Biochemist: The target is the Retrotransposon Copia-like N-terminal domain-containing protein from Boletales.

Target sequence: MSPARDTSACQVLTGPNNFQIWKLRIISKLRREKVLRVVTGEELKPSPGKPTSSEDPEITWILKDEKAHGIIQDHISDALLMRTGDLTSSKELFDKLVSLHQTSNIASAFYSFQQLTKLSWDGT

Starting nanobody, numbered sequentially along the chain: QLQLVESGGGLVQAGGSMRLSCAASGTSDIFQMGWHRQAPGKQRELVAKIAHRYITYDDSVKGRFTISRDNTKNTVYLQMNSLKVEDTAVYYCAAIIRADLGRTYWGQGTQVTVSS

Computed backbone of the complex, before any changes:
């Protein structure tokens, strides 16, 4: 039996270089914490409860979303936290992080090819 | 335990504005705060509530009322604009604490009267 990994297996997302492994790890953590389906949108926020209702299922959902949101924020860099800090739900935050790291590969590949075949340019 | 103190009510003319405040005292970690109102002869009804980043408004007040919360002061506000005579009611602050999600705590209420 291999030694158990110390602490959290999910490292902080810093950028494209570690995005793929980060995504796998954060999904695993969200699943273990039973909040993944809120992040994916598979568990939707129920209708608002009654004004005096003691067991409003909306409250339970909001607690899961709050937990998921905090877990994701704890595992992204300060720069990404500043850039995404006003997103209101765990799904919005997760989808934005995915969006930022899954831009069109054609544009990125073309730019990289230009750098390999031409002199550097200063962005003019 | 948890105590809720409303302020800011009173008399206002139709079309006017008013801001209600509710300060929560005690050491409880508050999950949700909100406002309900009860007009004479009617049931108490939700006006607005805020929990985490989620806000709910009753349809009759959307676009005219704005709820906000200052978590550092455990205070909730209700900005009421374009007031109508139909908004006349006793307004109650409500809170739910994280330690007891099944219980709603209520303030004593503050009268809002909108005259024509």

All structures and binding outcomes here are computed, with no experiment behind them.

Does the K49M variant bind more tightly or more loosely than the starting nanobody?

Structural biologist: Lys49, in the binder's CDR2, forms salt bridges with target Asp56 and Glu58. The variant is predicted to bind more loosely and cannot be placed reliably. Methionine is similarly long but uncharged, so the acidic pair probably loses a needed partner. The starting design remains the incumbent.

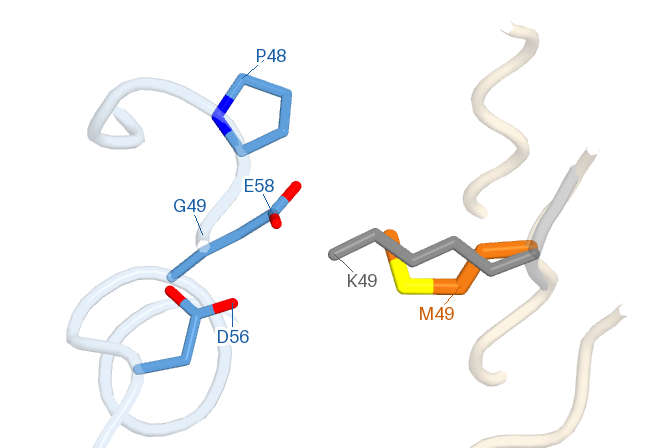
K49M overlaid on the incumbent's pose, with the old side chain gray, the new one orange and target residues, including Asp56 and Glu58, blue. Throughout, dashed lines are the polar contacts of just the one model drawn; a bond that most other predictions lack is treated as absent in the text.

Biochemist: What would you anticipate from F31Y?

Structural biologist: Phe31 in CDR1 rests against Ile59, Ile62 and Leu63 on a target helix. I would expect a decline. No dependable binding arrangement emerges, perhaps because the added hydroxyl is awkward to bury against these hydrophobic side chains.

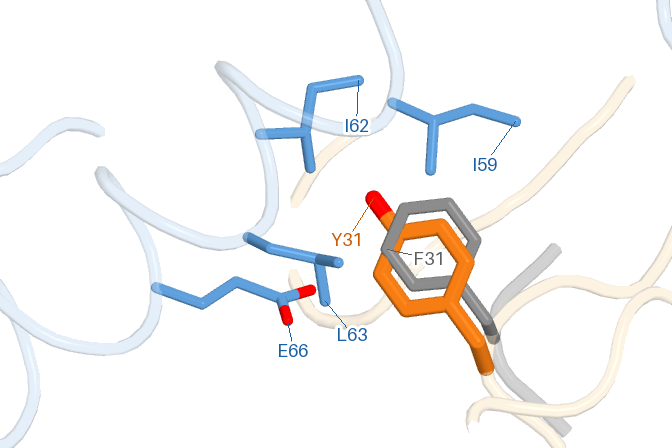
F31Y beside target Ile59, Ile62 and Leu63.

Biochemist: Is R98G positive, negative or null for affinity?

Structural biologist: Arg98 in CDR3 makes a salt bridge with target Glu66. The prediction is negative, and the complex becomes uncertain. Glycine removes the charged side chain and may also loosen the loop, either of which could explain the loss.

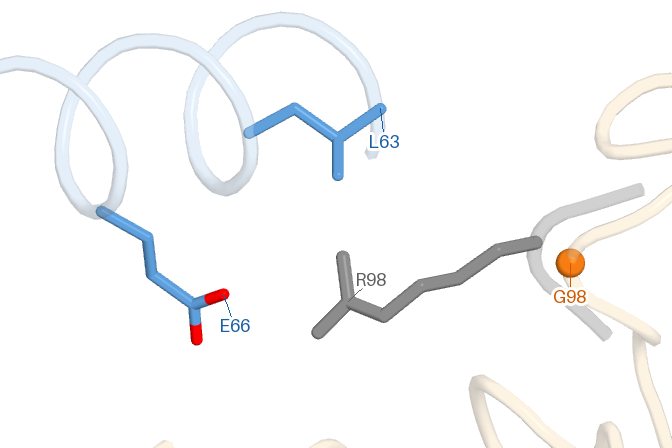
R98G with target Leu63 and Glu66.

Biochemist: Which way does affinity move with T56N/R98K/G102L?

Structural biologist: Thr56 in CDR2 lies against target Pro48, while in CDR3 Arg98 pairs with target Glu66 and Gly102 grazes target Ser54. Predicted affinity moves downward. There is no trustworthy structure to inspect, and with the changes made together I cannot assign the loss to any one.

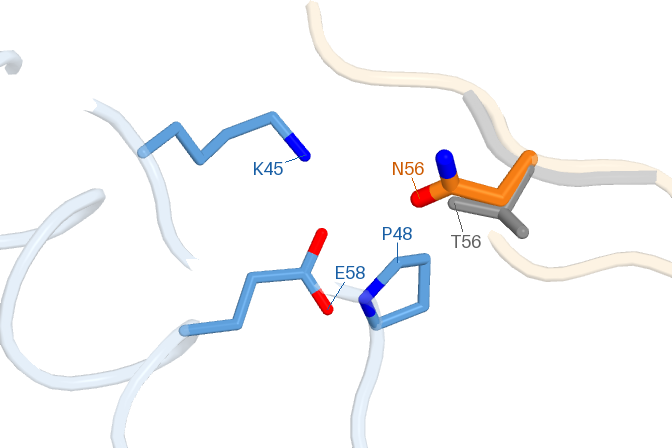
T56N overlaid on the incumbent's pose, near target Lys45, Pro48 and Glu58.

Biochemist: Is binding tighter or looser with K49Q?

Structural biologist: This again replaces the CDR2 lysine that bridges to target Asp56 and Glu58. Binding is modelled as looser, with no settled placement. Glutamine can form hydrogen bonds but is neutral, like methionine, which suggests that this site needs the positive charge itself.

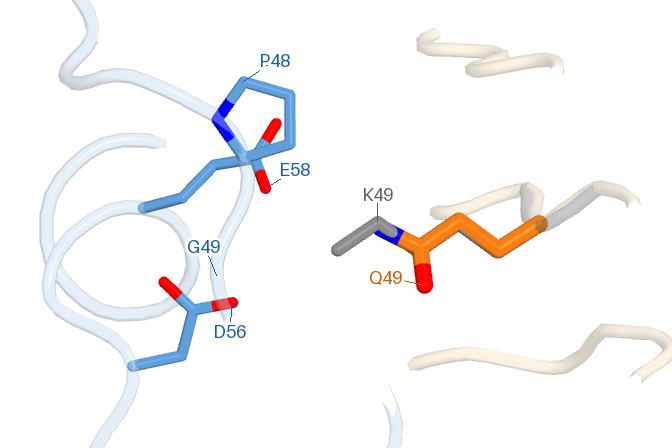
K49Q overlaid on the incumbent's pose, near target Asp56 and Glu58.

Biochemist: What do you expect from R53S?

Structural biologist: Arg53 in CDR2 leans on target Thr88. An improvement is predicted, and this variant becomes the incumbent. Ser53 keeps that contact and adds a hydrogen bond to the threonine. In this version of the loop, a short hydroxyl-bearing side chain seems well placed to meet it.

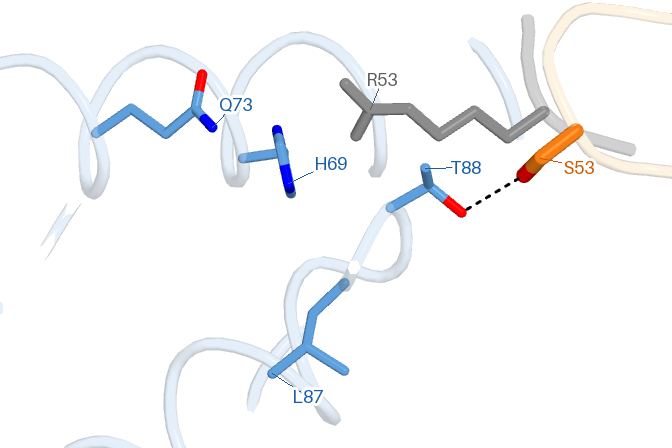
R53S with target His69, Leu87 and Thr88.

Biochemist: How would you rate I96Y for affinity?

Structural biologist: Ile96 in CDR3 only brushes target Ile59. The change is strongly negative in the prediction, and the nanobody has no clear position on the target. A light contact need not mean spare room, and the tyrosine ring may be too bulky here.

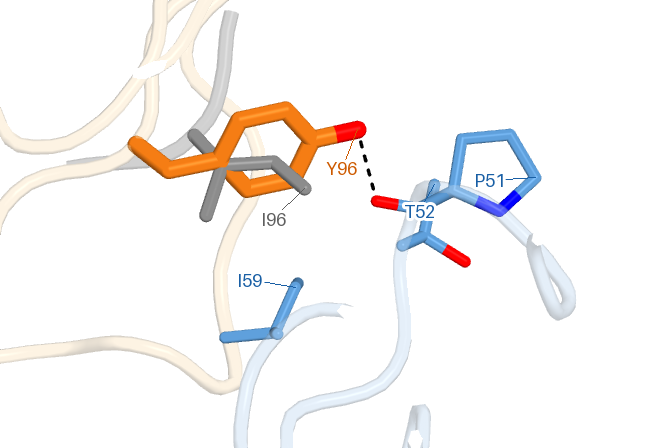
I96Y with target Pro51, Thr52 and Ile59.

Biochemist: Where does H52Y take the affinity?

Structural biologist: His52 in CDR2 has only glancing contact with target Glu66 and Thr88. Computed affinity stays about level, so the change is not kept. Tyr52 lies against target Glu66 and His69 and hydrogen-bonds to the latter, while binder Ala51 gains contact with target Ile62. These contacts do not explain the lack of benefit.

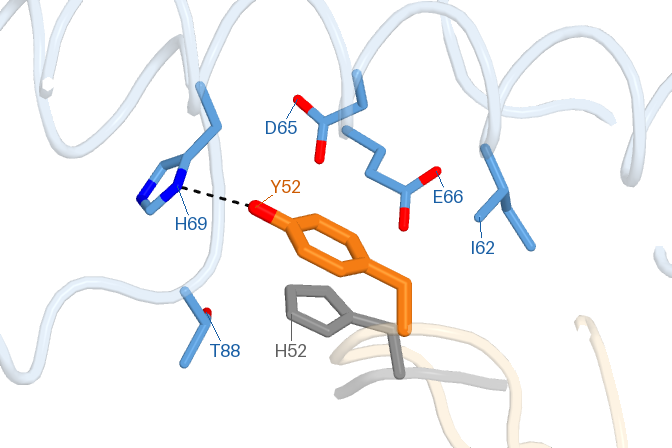
H52Y with target Glu66, His69 and Thr88.

Biochemist: Does T104N tighten or loosen binding?

Structural biologist: Thr104 in CDR3 sits against Thr52 in a target loop. The variant is predicted to bind about as well, and the incumbent stands. Asn104 just skims target Pro51, so the original contact probably contributes little.

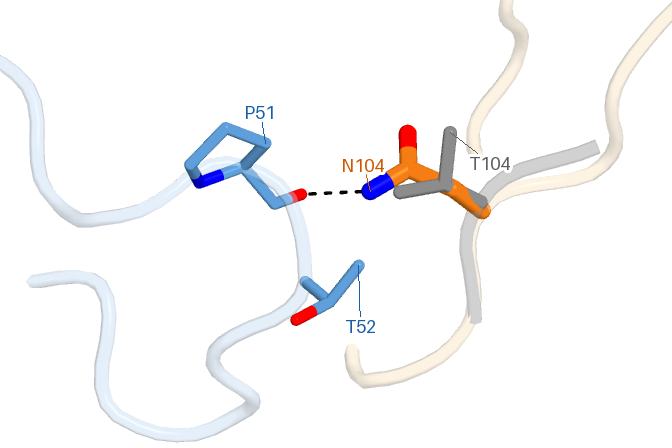
T104N with target Pro51 and Thr52.

Biochemist: What outcome would you anticipate for H52Y/S53R/R103K?

Structural biologist: In CDR2, His52 grazes target Glu66 and Thr88, and Ser53 hydrogen-bonds to that threonine. Arg103 in CDR3 has no lasting target contact. A large improvement is predicted, and all three changes enter the incumbent.

Tyr52 now rests against target Glu66 and His69. The restored Arg53 contacts target His69 and Thr88 and hydrogen-bonds to the target backbone at Gly85 and Leu87. Binder Tyr54 also reaches target Thr88, while binder Lys103 finds no steady partner. Since H52Y alone makes little difference, and serine beats arginine when histidine is next door, the tyrosine may help position the arginine. No variant isolates R103K, so its share is unknown.

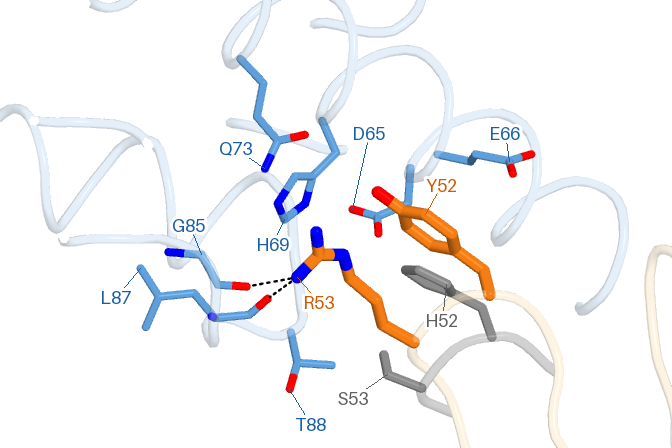
S53R and H52Y with target Glu66, His69, Gly85, Leu87 and Thr88.

Biochemist: Would you call F31A positive, negative or null?

Structural biologist: Phe31 in CDR1 still covers target Ile59, Ile62 and Leu63. The prediction is positive, making this the incumbent. Ala31 retains only the leucine contact, but binder Gln32 now hydrogen-bonds to target Asp56 and meets target Ile59, and framework Gln43 reaches target Thr52. Removing the ring may let the nanobody settle more favorably, which also fits the poorer result with tyrosine.

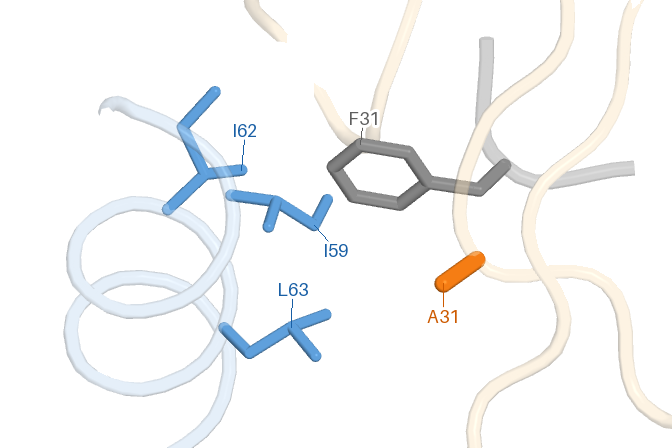
F31A with target Ile59, Ile62 and Leu63.

Biochemist: In which direction does Y52K move affinity?

Structural biologist: In the incumbent, Tyr52 of CDR2 contacts target Glu66 and His69, with a hydrogen bond to the histidine. Predicted affinity falls sharply. Lys52 keeps only the glutamate contact, and binder Arg53 trades its backbone hydrogen bond at target Gly85 for one at Thr88. A complementary charge apparently cannot replace a ring that engages the histidine and may support the neighboring arginine.

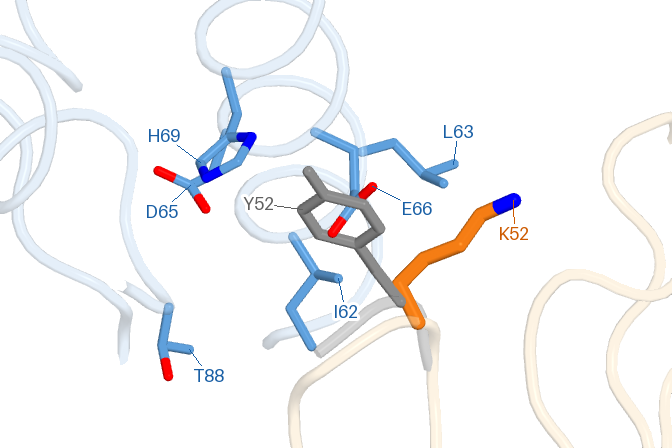
Y52K with target Glu66, His69 and Thr88.

Biochemist: Does the R98N variant hold the target more tightly or more loosely?

Structural biologist: Arg98 supplies the CDR3 salt bridge to target Glu66. Far more loosely, according to the prediction. Asn98 merely brushes target Leu63, and CDR2 rearranges its contacts. Binder Arg53 forms salt bridges with target Asp65 and Glu66 but loses its bond to Gly85, while binder Tyr52 leaves target His69 for Leu63. The short, neutral asparagine seems to unsettle a wider network, and the new salt bridges do not compensate.

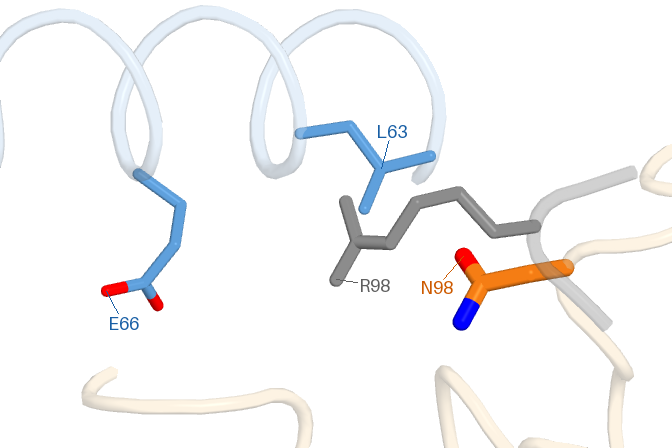
R98N with target Leu63 and Glu66.

Biochemist: And what would you expect from R98Y?

Structural biologist: The same arginine's pairing with target Glu66 is involved. I would expect a steep decline. The modelled complex is too uncertain to read, but a large, uncharged ring appears to be no substitute for a flexible, positive side chain.

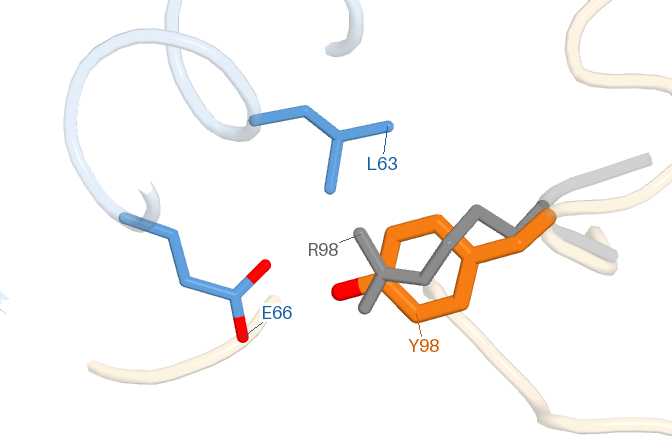
R98Y overlaid on the incumbent's pose, near target Leu63 and Glu66.

Biochemist: How do you rate Q32I?

Structural biologist: Gln32 in CDR1 hydrogen-bonds to target Asp56 and lies against target Ile59. Negative for predicted affinity. Ile32 preserves the nonpolar contact but cannot make the hydrogen bond, and binder Ala31 loses touch with target Leu63. The glutamine's amide probably helps hold CDR1 in place.

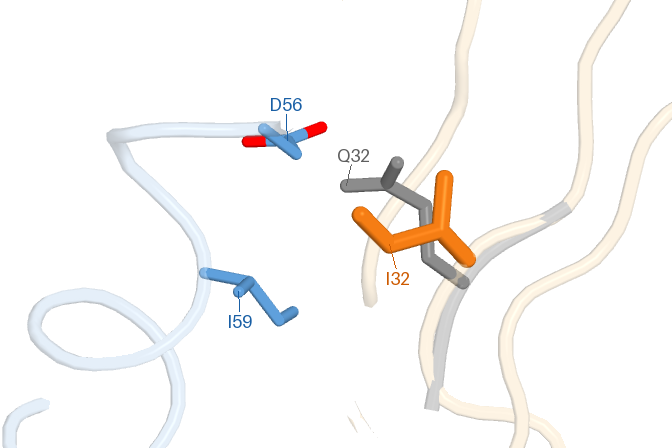
Q32I with target Asp56 and Ile59.

Biochemist: Which way does affinity go with R98K alone?

Structural biologist: Binder Arg98 is again paired with target Glu66, and computed affinity goes downward. Lys98 rests on target Leu63 without forming the salt bridge, while binder Ala31 gains contact with target Ile59. Charge alone seems insufficient, so arginine's longer reach and broad guanidinium group probably matter.

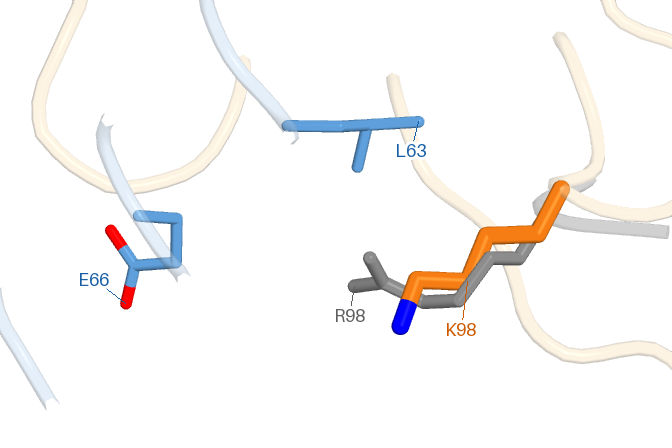
R98K with target Leu63 and Glu66.

Biochemist: Is A51F a tighter or looser binder than the incumbent?

Structural biologist: Ala51 in CDR2 tucks against target Ile62. Binding is predicted to be much looser, with no credible placement of the nanobody. A space that suits a methyl group probably cannot take a phenyl ring.

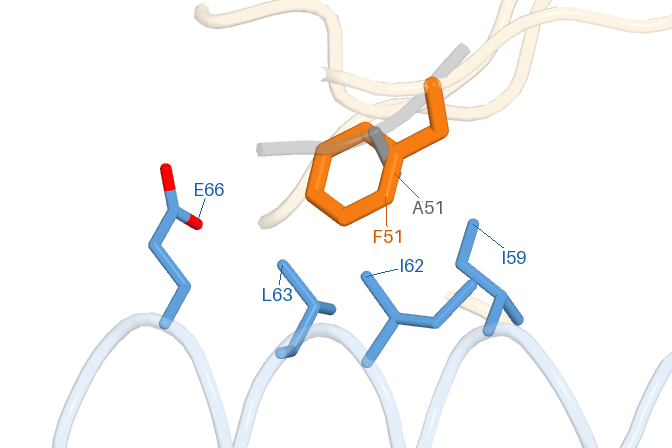
A51F with target Ile59, Ile62 and Leu63.

Biochemist: What do you anticipate for Y54R?

Structural biologist: Tyr54 in CDR2 nestles among target Lys45, Trp61, Ile62, Asp65 and Thr88, hydrogen-bonding to the aspartate. A large decline is expected, and the bound arrangement is unresolved. Arginine could in principle pair with the aspartate, but it likely sacrifices the ring's fit and brings positive charge near the target's lysine.

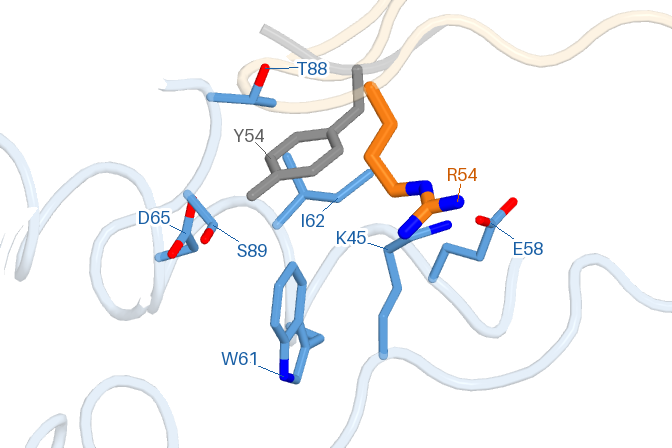
Y54R overlaid on the incumbent's pose, near target Lys45, Trp61, Ile62 and Asp65.

Biochemist: Is A51L positive, negative or null for affinity?

Structural biologist: Binder Ala51 presents its methyl group to target Ile62. The prediction is strongly negative. Leu51 touches target Ile59, Ile62 and Leu63, and binder Arg53 and Ile96 pick up contacts too. However, binder Tyr52 loses its hold on target His69, and binder Ala31 parts from target Leu63. As with phenylalanine, bulk is the likely problem, here displacing useful neighboring contacts.

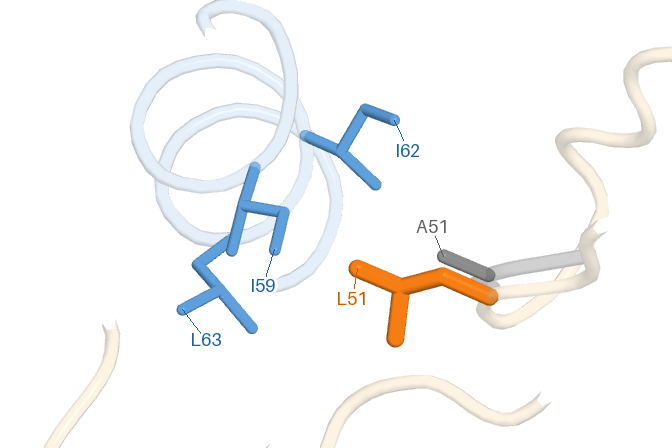
A51L with target Ile59, Ile62 and Leu63.

Biochemist: Which design comes out best overall?

Structural biologist: The one carrying F31A/H52Y/R103K relative to the start, with position 53 back at arginine. It is predicted to bind far better than the starting nanobody, and its interface is modelled with confidence.

Its sequence is: QLQLVESGGGLVQAGGSMRLSCAASGTSDIAQMGWHRQAPGKQRELVAKIAYRYITYDDSVKGRFTISRDNTKNTVYLQMNSLKVEDTAVYYCAAIIRADLGKTYWGQGTQVTVSS

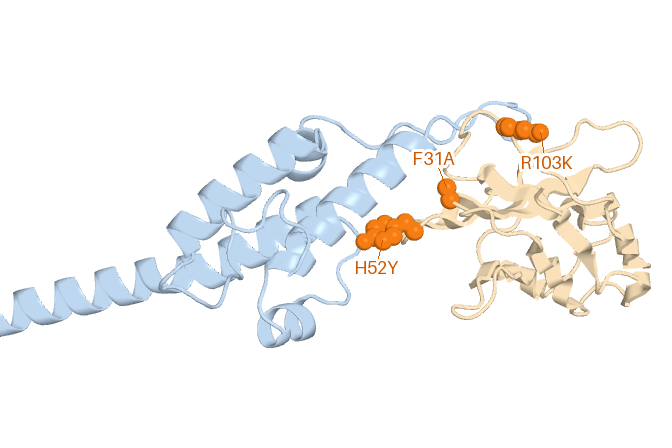
The whole final complex, with the target pale blue, the binder pale orange and side chains that differ from the start as orange spheres.

Biochemist: What does this target want from a binder?

Structural biologist: The predictions favor specific partners for its acidic residues: binder Lys49 for target Asp56 and Glu58, binder Gln32 for a hydrogen bond to target Asp56, and binder Arg98 for target Glu66. They also favor tyrosines in CDR2, with Tyr54 beside target Trp61 and Asp65, and Tyr52 against target His69. Between them, binder Arg53 reaches the backbone of the target's Gly85 to Leu87 loop, although serine is preferred there when binder position 52 is histidine.

Facing the target's hydrophobic Ile59, Ile62 and Leu63, small side chains fare best, with alanine at binder positions 31 and 51. Position 104 tolerates asparagine, and the role of 103 is unresolved. The predictions argue against neutralizing binder Lys49, replacing Arg98 even with lysine, making position 32 hydrophobic, swapping either tyrosine for a basic residue, or adding bulk at 31, 51 or 96.